# Mutating a minibinder against a bacterial IrrE N-terminal-like domain-containing protein

The target is a bacterial IrrE N-terminal-like domain-containing protein.

Target sequence: MFHPWRALRTLTHVVVVWARPHPTAPAATDGATVIWLDPRMTQAERRCALTHELVHLEHGHRGCQPPAVEHAVRAAAARQLITLEQLADALPWSMSLDELADELWVTPLVLTDRLAGLTRTEREHLAALATEHSA

Starting binder: MSKEELIKELRREIGINTGLVIPGIKPLRELAKLIASSNGKERLKYWVQYFDIFSVVADASRAIKRNIKEIKELEQ

Structure prediction before any mutation:
């Protein structure tokens, strides 16, 4: 399971400030040394938000990014948080999108991003698992 | 290109994408029932069918929302 707090520990130059950075945004980064996190977020929200900001840091994004770049960051964060193996393991036990998000320890938004980003190859892999041992 | 011509094109795109969303609603609802009432590999099979429809509906829905916002900005 991906642990963004473990990834953060290896970045000794980065500090977390526990304060909401904007009225409309619960998390942010300066792209270099600071990550802001709203202390009112749930544990799942913190996990998802921290991962999103770490992706910005990894790519050196400083300041506002175009919508296409933000979309790519969301897709990358969702792929880090939810592997295909984790998804495949959770699907037989999950009765709804909400249960699936809880099982994967992500927000519904991150789950939506992961599902929208499923490749043809990934969907074919899941379909093959569905028919395995069906005889 | 005039503001009015841009708005007309955005509305045309909304219409096309609405035509992708609406047919997906009923199948997604039915698959959600099948997912809830099954288990194991049968449930996984229904999830795979769900994801195929979901991706098309989600992409079209996001395009509609983006186009509506852009029309509002042009009409200000």
């Amino acid at each position: 399971m991906f642990h963004p707090w473990r990834a953060l520990r290896t970045l000794t130059h980065v500090v977390v400030v526990w304060a909401r950075p904007h009225p409309t945004a619960p998390a942010a980064t300066d792209g270099a040394t600071v990550i802001w996190l709203d202390p009112r977020m749930t544990q799942a929200e913190r996990r998802c938000a921290l991962t999103h900001e770490l992706v910005h840091l990894e790519h050196g994004h400083r300041g506002c990014q175009p919508p296409a770049v933000e979309h790519a960051v969301r897709a990358a964060a969702a792929r880090q948080l939810i592997t295909l193996e984790q998804l495949a393991d959770a699907l037989p036990w999950s009765m709804s999108l909400d249960e699936l998000a809880d099982e994967l320890w992500v927000t519904p938004l991150v789950l939506t991003d992961r599902l929208a980003g499923l490749t043809r190859t990934e969907r074919e892999h899941l379909a093959a698992l569905a028919t395995e041992h069906s005889a | 290109m005039s503001k009015e011509e841009l708005i007309k094109e955005l509305r045309r795109e909304i219409g096309i994408n609405t035509g992708l969303v609406i047919p997906g609603i009923k199948p997604l609802r039915e698959l959600a029932k099948l997912i809830a009432s099954s288990n194991g590999k049968e449930r996984l099979k229904y999830w795979v069918q769900y994801f195929d429809i979901f991706s098309v509906v989600a992409d079209a829905s996001r395009a509609i929302k983006r186009n509506i916002k852009e029309i509002k900005e042009l009409e200000q």

All structures and binding outcomes here are computed predictions, with no experimental measurements behind them.

## 1. Ala36Phe + Arg43Asn

This variant scores far below the starting design, our initial template. Binder Arg43, in helix 2, hydrogen bonds to the backbone of target Pro92 and lies against Pro92, Ser94 and Met95, while Ala36 in helix 1 just grazes Met95. The mutant cannot be placed reliably on the target. Asparagine may be too short to reach this loop, or phenylalanine may crowd it.

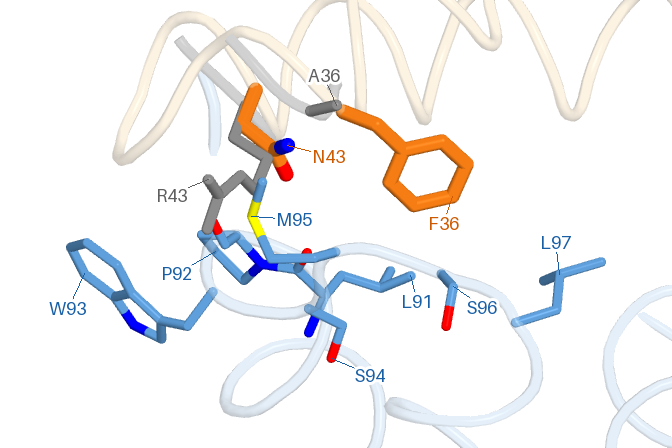
Arg43Asn and Ala36Phe beside target residues Leu91 to Leu97, with old side chains gray, new ones orange and target residues blue. Each close-up shows one of several predicted models, with close polar atoms joined by dashes; the text follows the consensus of the predictions, so the two can differ.

## 2. Ser55Lys

Ser55Lys outperforms the template in silico and is carried forward. The serine, in helix 2, has no consistent partner, whereas lysine reaches target Arg123 and rests against it. That brings two positive charges close together, so the added packing from lysine's long hydrocarbon stem presumably outweighs the repulsion.

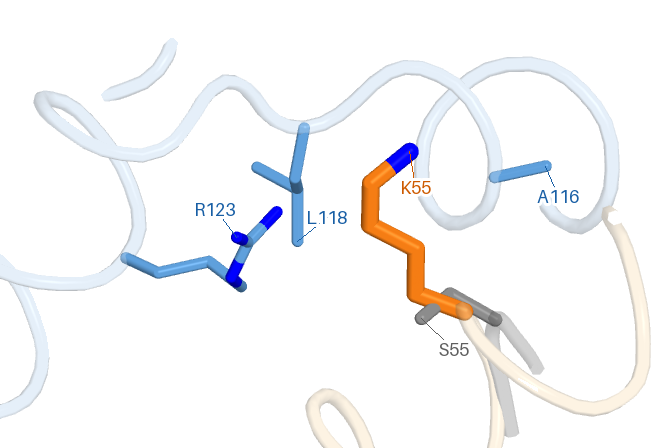
Ser55Lys with target Ala116, Leu118 and Arg123.

## 3. Lys41Trp + Arg62Leu

The calculation disfavors this pair. In the binder's loop, Lys41 trades a hydrogen bond to the backbone of target Glu132 for tryptophan packing against Pro92 and His133. Position 62 in helix 2 touches target His71 as either residue, and binder Phe54 loses contact with Thr112. The new aromatic contacts apparently do not cover the losses, though neither mutation can be blamed alone.

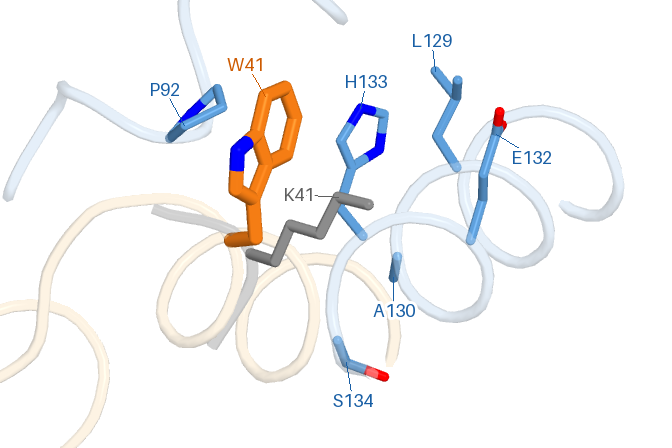
Lys41Trp with target Pro92, Glu132 and His133.

## 4. Lys45Ile + Lys55Tyr

This variant underperforms the template in silico. Isoleucine at 45 in helix 2 firms up a marginal contact with target Ala130, and Tyr55 still lies against Arg123 without the like charge. Both look reasonable, so the contacts explain little, although binder Phe54 does lose its packing against target Ala116.

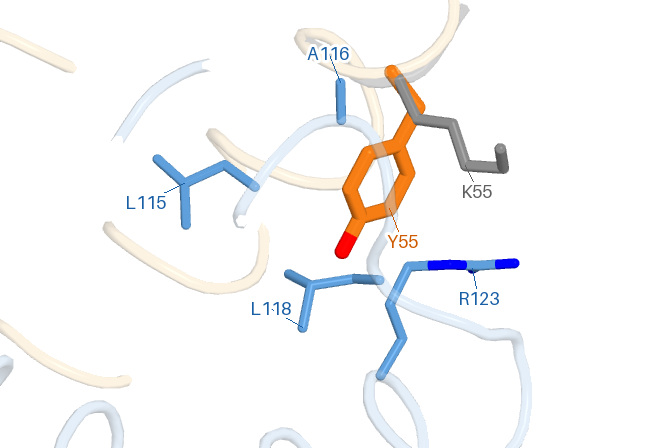
Lys55Tyr with target Leu115, Ala116, Leu118 and Arg123.

## 5. Arg43Asp + Trp47Ser

The double mutant scores below the template. Binder Trp47, in helix 2, normally sits among target Leu91, Ser96, Leu97 and Leu100 and hydrogen bonds to the backbone of Leu91 and Ser94, while Arg43 bonds to that of Pro92 and Trp93. With both replaced, the binder docks differently: Asp43 meets target Leu109, and Ser47 hydrogen bonds to Thr112. The two larger side chains probably help set the original orientation.

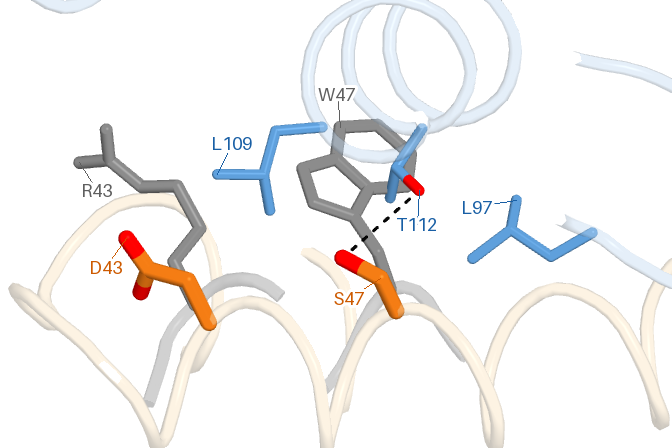
Trp47Ser and Arg43Asp near target Leu97, Leu109 and Thr112, with the old binder laid onto the new pose.

## 6. Gly40Pro + Arg66Asp

This pair is favored by the calculation, and both mutations join Lys55 in the template. Gly40 in the binder's loop makes a backbone-to-backbone hydrogen bond with target Pro92; proline instead nestles against Pro92 and Trp93, and may also stiffen the loop. In helix 2, Arg66 has no steady partner and Asp66 only brushes target His71. Binder Arg43 gives up its contact with Ser94. Proline makes the more visible change, but this variant cannot assign the credit.

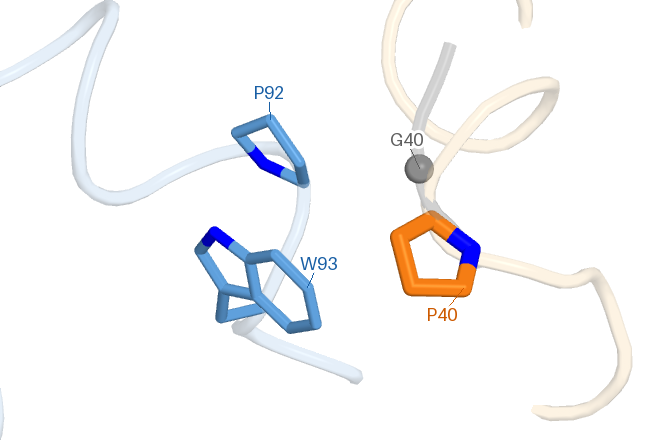
Gly40Pro with target Pro92 and Trp93.

## 7. Lys45Leu + Arg62Met

The result is about level with the template, which stays. Leu45 packs against target Ala130, which lysine only skims. Met62 keeps the His71 contact but drops both Arg62's salt bridge to target Asp113 and its proximity to the positively charged Arg74. These gains and losses may cancel.

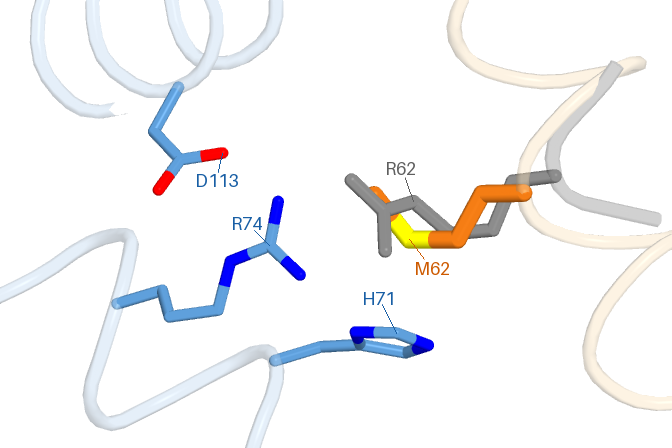
Arg62Met with target His71, Arg74 and Asp113.

## 8. Leu44Tyr + Trp47Thr

The calculation strongly disfavors this variant. Binder Leu44, in helix 2, occupies a largely nonpolar patch formed by target Leu91, Leu129, Ala130 and His133, next to Trp47's site. No dependable complex is predicted after the mutations. Threonine is too small to replace an indole ring, and tyrosine may push a hydroxyl into greasy surroundings; either could contribute.

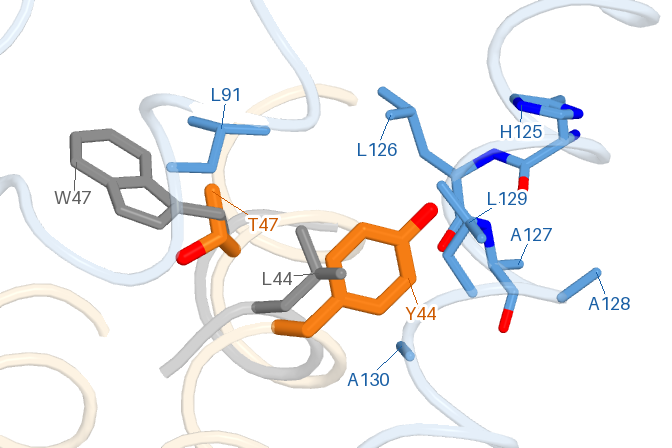
Trp47Thr and Leu44Tyr near target Leu91 and His125 to Ala130, with the variant laid onto the template's pose.

## 9. Leu44Phe + Val48Ile

These mutations score about the same as the template and are not kept. Phe44 retains target Leu91, Leu129 and Ala130, adds Ala88 and Pro92, and loses His133. Ile48 touches Leu126 and Ala127 just as valine does. Elsewhere, binder Phe51 gains target Leu87 while Arg43 stops packing against Pro92. This patch seems to tolerate larger hydrophobic side chains without rewarding them.

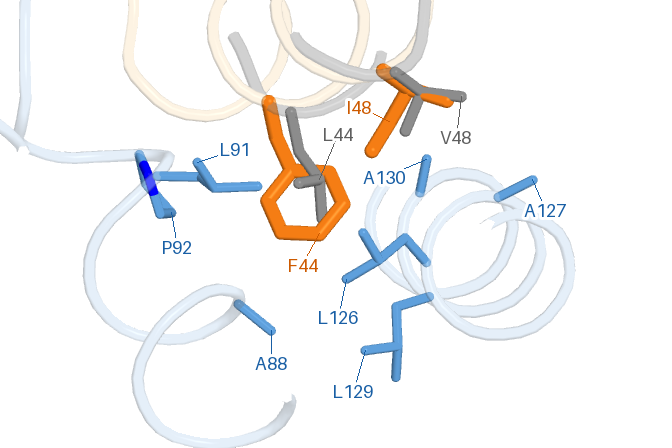
Leu44Phe and Val48Ile with target Leu91, Pro92, Leu126, Ala127, Leu129 and Ala130.

## 10. Pro40Gly + Phe54Ile

This combination underperforms in silico. Binder Phe54, in helix 2, spans target Thr112, Leu115 and Ala116, whereas isoleucine hardly reaches Leu115, and binder Tyr50 also loses Leu97. Gly40 recovers its backbone hydrogen bond to Pro92, and binder Arg43 and Trp47 gain contacts along that target loop. The missing aromatic ring is a plausible cause, although the proline is removed at the same time.

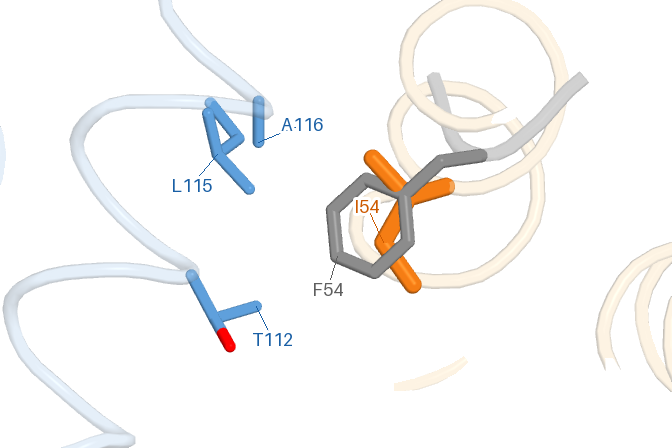
Phe54Ile with target Thr112, Leu115 and Ala116.

## 11. Ile35Ser + Ala36Thr

The variant falls far below the template in the calculation. Ile35 supplies helix 1's main contact, against target Met95, which Ala36 touches only lightly. With two polar residues here, the prediction settles on no trustworthy binding mode. Lost hydrophobic cover for Met95 could be responsible, as could a less stable helix, since serine and threonine are weak helix formers.

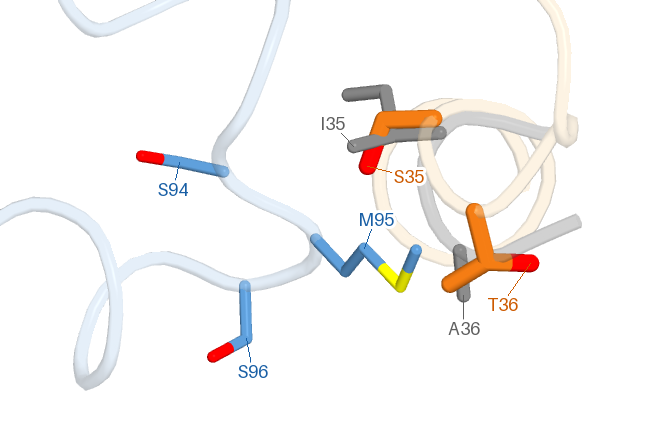
Ile35Ser and Ala36Thr with target Ser94, Met95 and Ser96.

## 12. Lys41Ser + Lys55Arg

The calculation has no real preference here, so the template is unchanged. Binder residue 41 only skirts target His133 and Ser134 as either lysine or serine. Lys55 in this template hydrogen bonds to the backbone of Ala116; arginine packs against that residue instead and stays close to Arg123. Either long, basic side chain appears to serve.

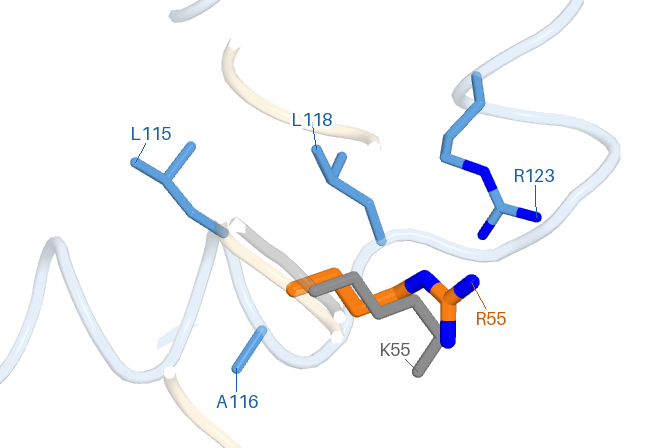
Lys55Arg with target Leu115, Ala116, Leu118 and Arg123.

## 13. Phe51Ile + Ala58Val

This variant scores above the template, and both helix 2 mutations are carried forward. Ile51 keeps target Leu91 and Leu115 but gives up phenylalanine's contacts with Leu118 and Leu126. Val58 packs against Thr112, where alanine merely grazes Ala116.

The neighbors adjust too: binder Phe54 gains target Leu97, Lys55 settles against Ala116 and away from Arg123's charge, and Arg62 leaves His71. A smaller residue at 51 and a larger one at 58 may together let the helix seat better.

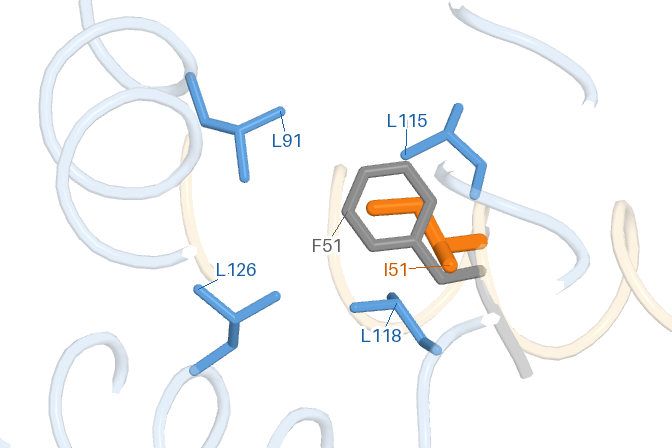
Phe51Ile with target Leu91, Leu115, Leu118 and Leu126.

## 14. Arg43Met + Arg62Pro

The pair underperforms by a wide margin in silico. In the template, Arg43 hydrogen bonds to the backbone of target Pro92 and Arg62 pairs with Asp113; the mutant has no reliable docked structure. Methionine's side chain cannot donate that hydrogen bond, and proline is likely to distort helix 2, so there are two credible causes.

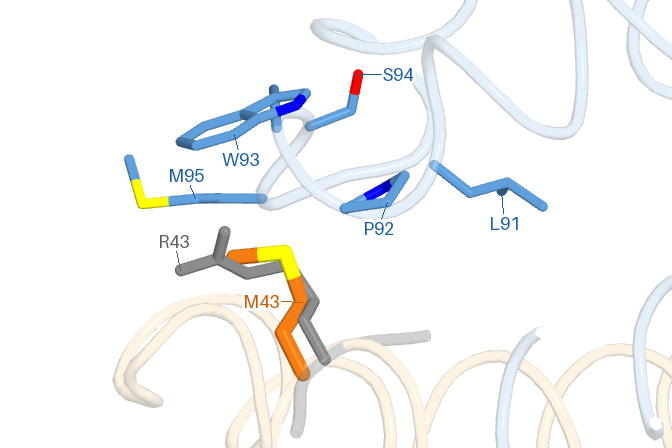
Arg43Met near target Leu91 to Met95, with the variant laid onto the template's pose.

## 15. Pro40Gly

Alone, this reversion scores on a par with the template, so Pro40 stays. Glycine exchanges packing against target Pro92 and Trp93 for the backbone hydrogen bond to Pro92, and binder Arg43 adds contacts with Trp93, Ser94 and Met95. The two arrangements seem comparable. That points toward Phe54Ile as the problem in variant 10, and cautions against crediting proline alone in variant 6, though the templates differ.

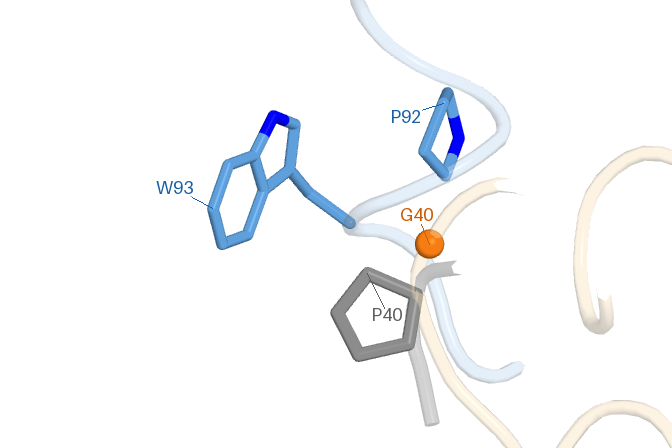
Pro40Gly with target Pro92 and Trp93.

## 16. Arg62Thr

Arg62Thr is neither favored nor disfavored, and is not adopted. Threonine touches target His71 and loses both the Asp113 salt bridge and the like-charge pairing with Arg74. As in variant 7, a salt bridge beside a repelling charge appears to be worth little overall.

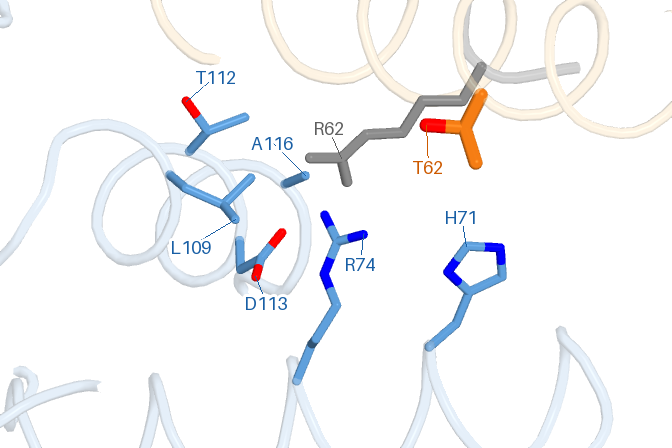
Arg62Thr with target His71, Arg74 and Asp113.

## 17. Pro40Ile + Trp47Met

This variant scores far below the template. Ile40 preserves the contacts with target Pro92 and Trp93. Met47, however, retains only Leu91, losing Ser96, Leu97, Leu100 and both backbone hydrogen bonds. New contacts from binder Arg43, Leu44 and Val48 do not compensate. Losing tryptophan is the likelier cause, though it is not tested alone.

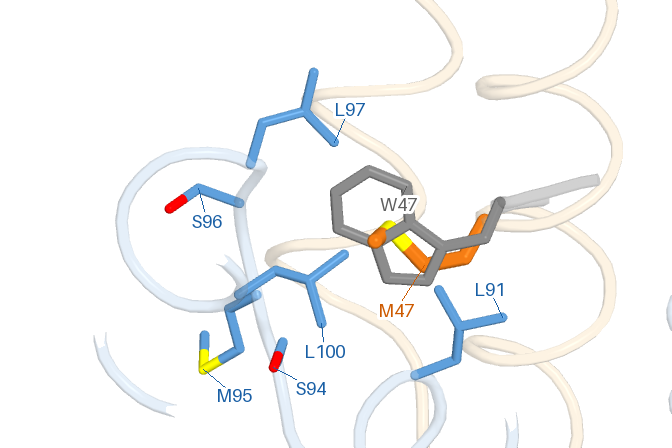
Trp47Met with target Leu91, Ser94, Ser96, Leu97 and Leu100.

## The best design and what the target wants

The best design is variant 13, carrying Gly40Pro + Phe51Ile + Ser55Lys + Ala58Val + Arg66Asp. It scores far above the start, and its interface is predicted with confidence.

Final binder: MSKEELIKELRREIGINTGLVIPGIKPLRELAKLIASSNPKERLKYWVQYIDIFKVVVDASRAIKDNIKEIKELEQ

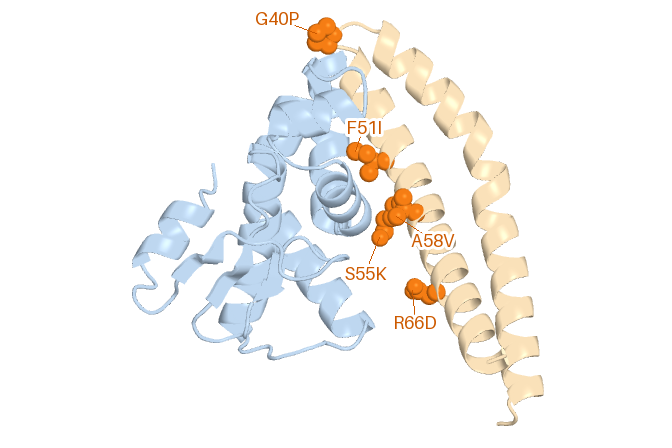
The final complex, with the target pale blue, the binder pale orange and side chains that differ from the start as orange spheres.

The predictions favor a hydrophobic face along binder helix 2. Trp47 offers both a broad ring for target Leu91, Leu97 and Leu100 and hydrogen bonding to the backbone. Positions 44 and 48 suit nonpolar residues, with some freedom in size. Phenylalanine appears preferable at 54, against target Leu97, Thr112 and Leu115, and Ile51 and Val58 are favored as a pair.

Around that face, the favored design covers target Met95 with Ile35, hydrogen bonds to the Pro92 backbone through Arg43, and pairs Asp52 with target Arg123, although Asp52 is never varied. Binder position 55 suits lysine or arginine, 40 accepts proline or glycine, and 62 can do without its salt bridge.

The calculations disfavor every variant that replaces Trp47 or Arg43, as well as those with polar residues at 35 and 36, isoleucine at 54 or proline at 62. All of these involve paired mutations, so the individual costs remain inferences.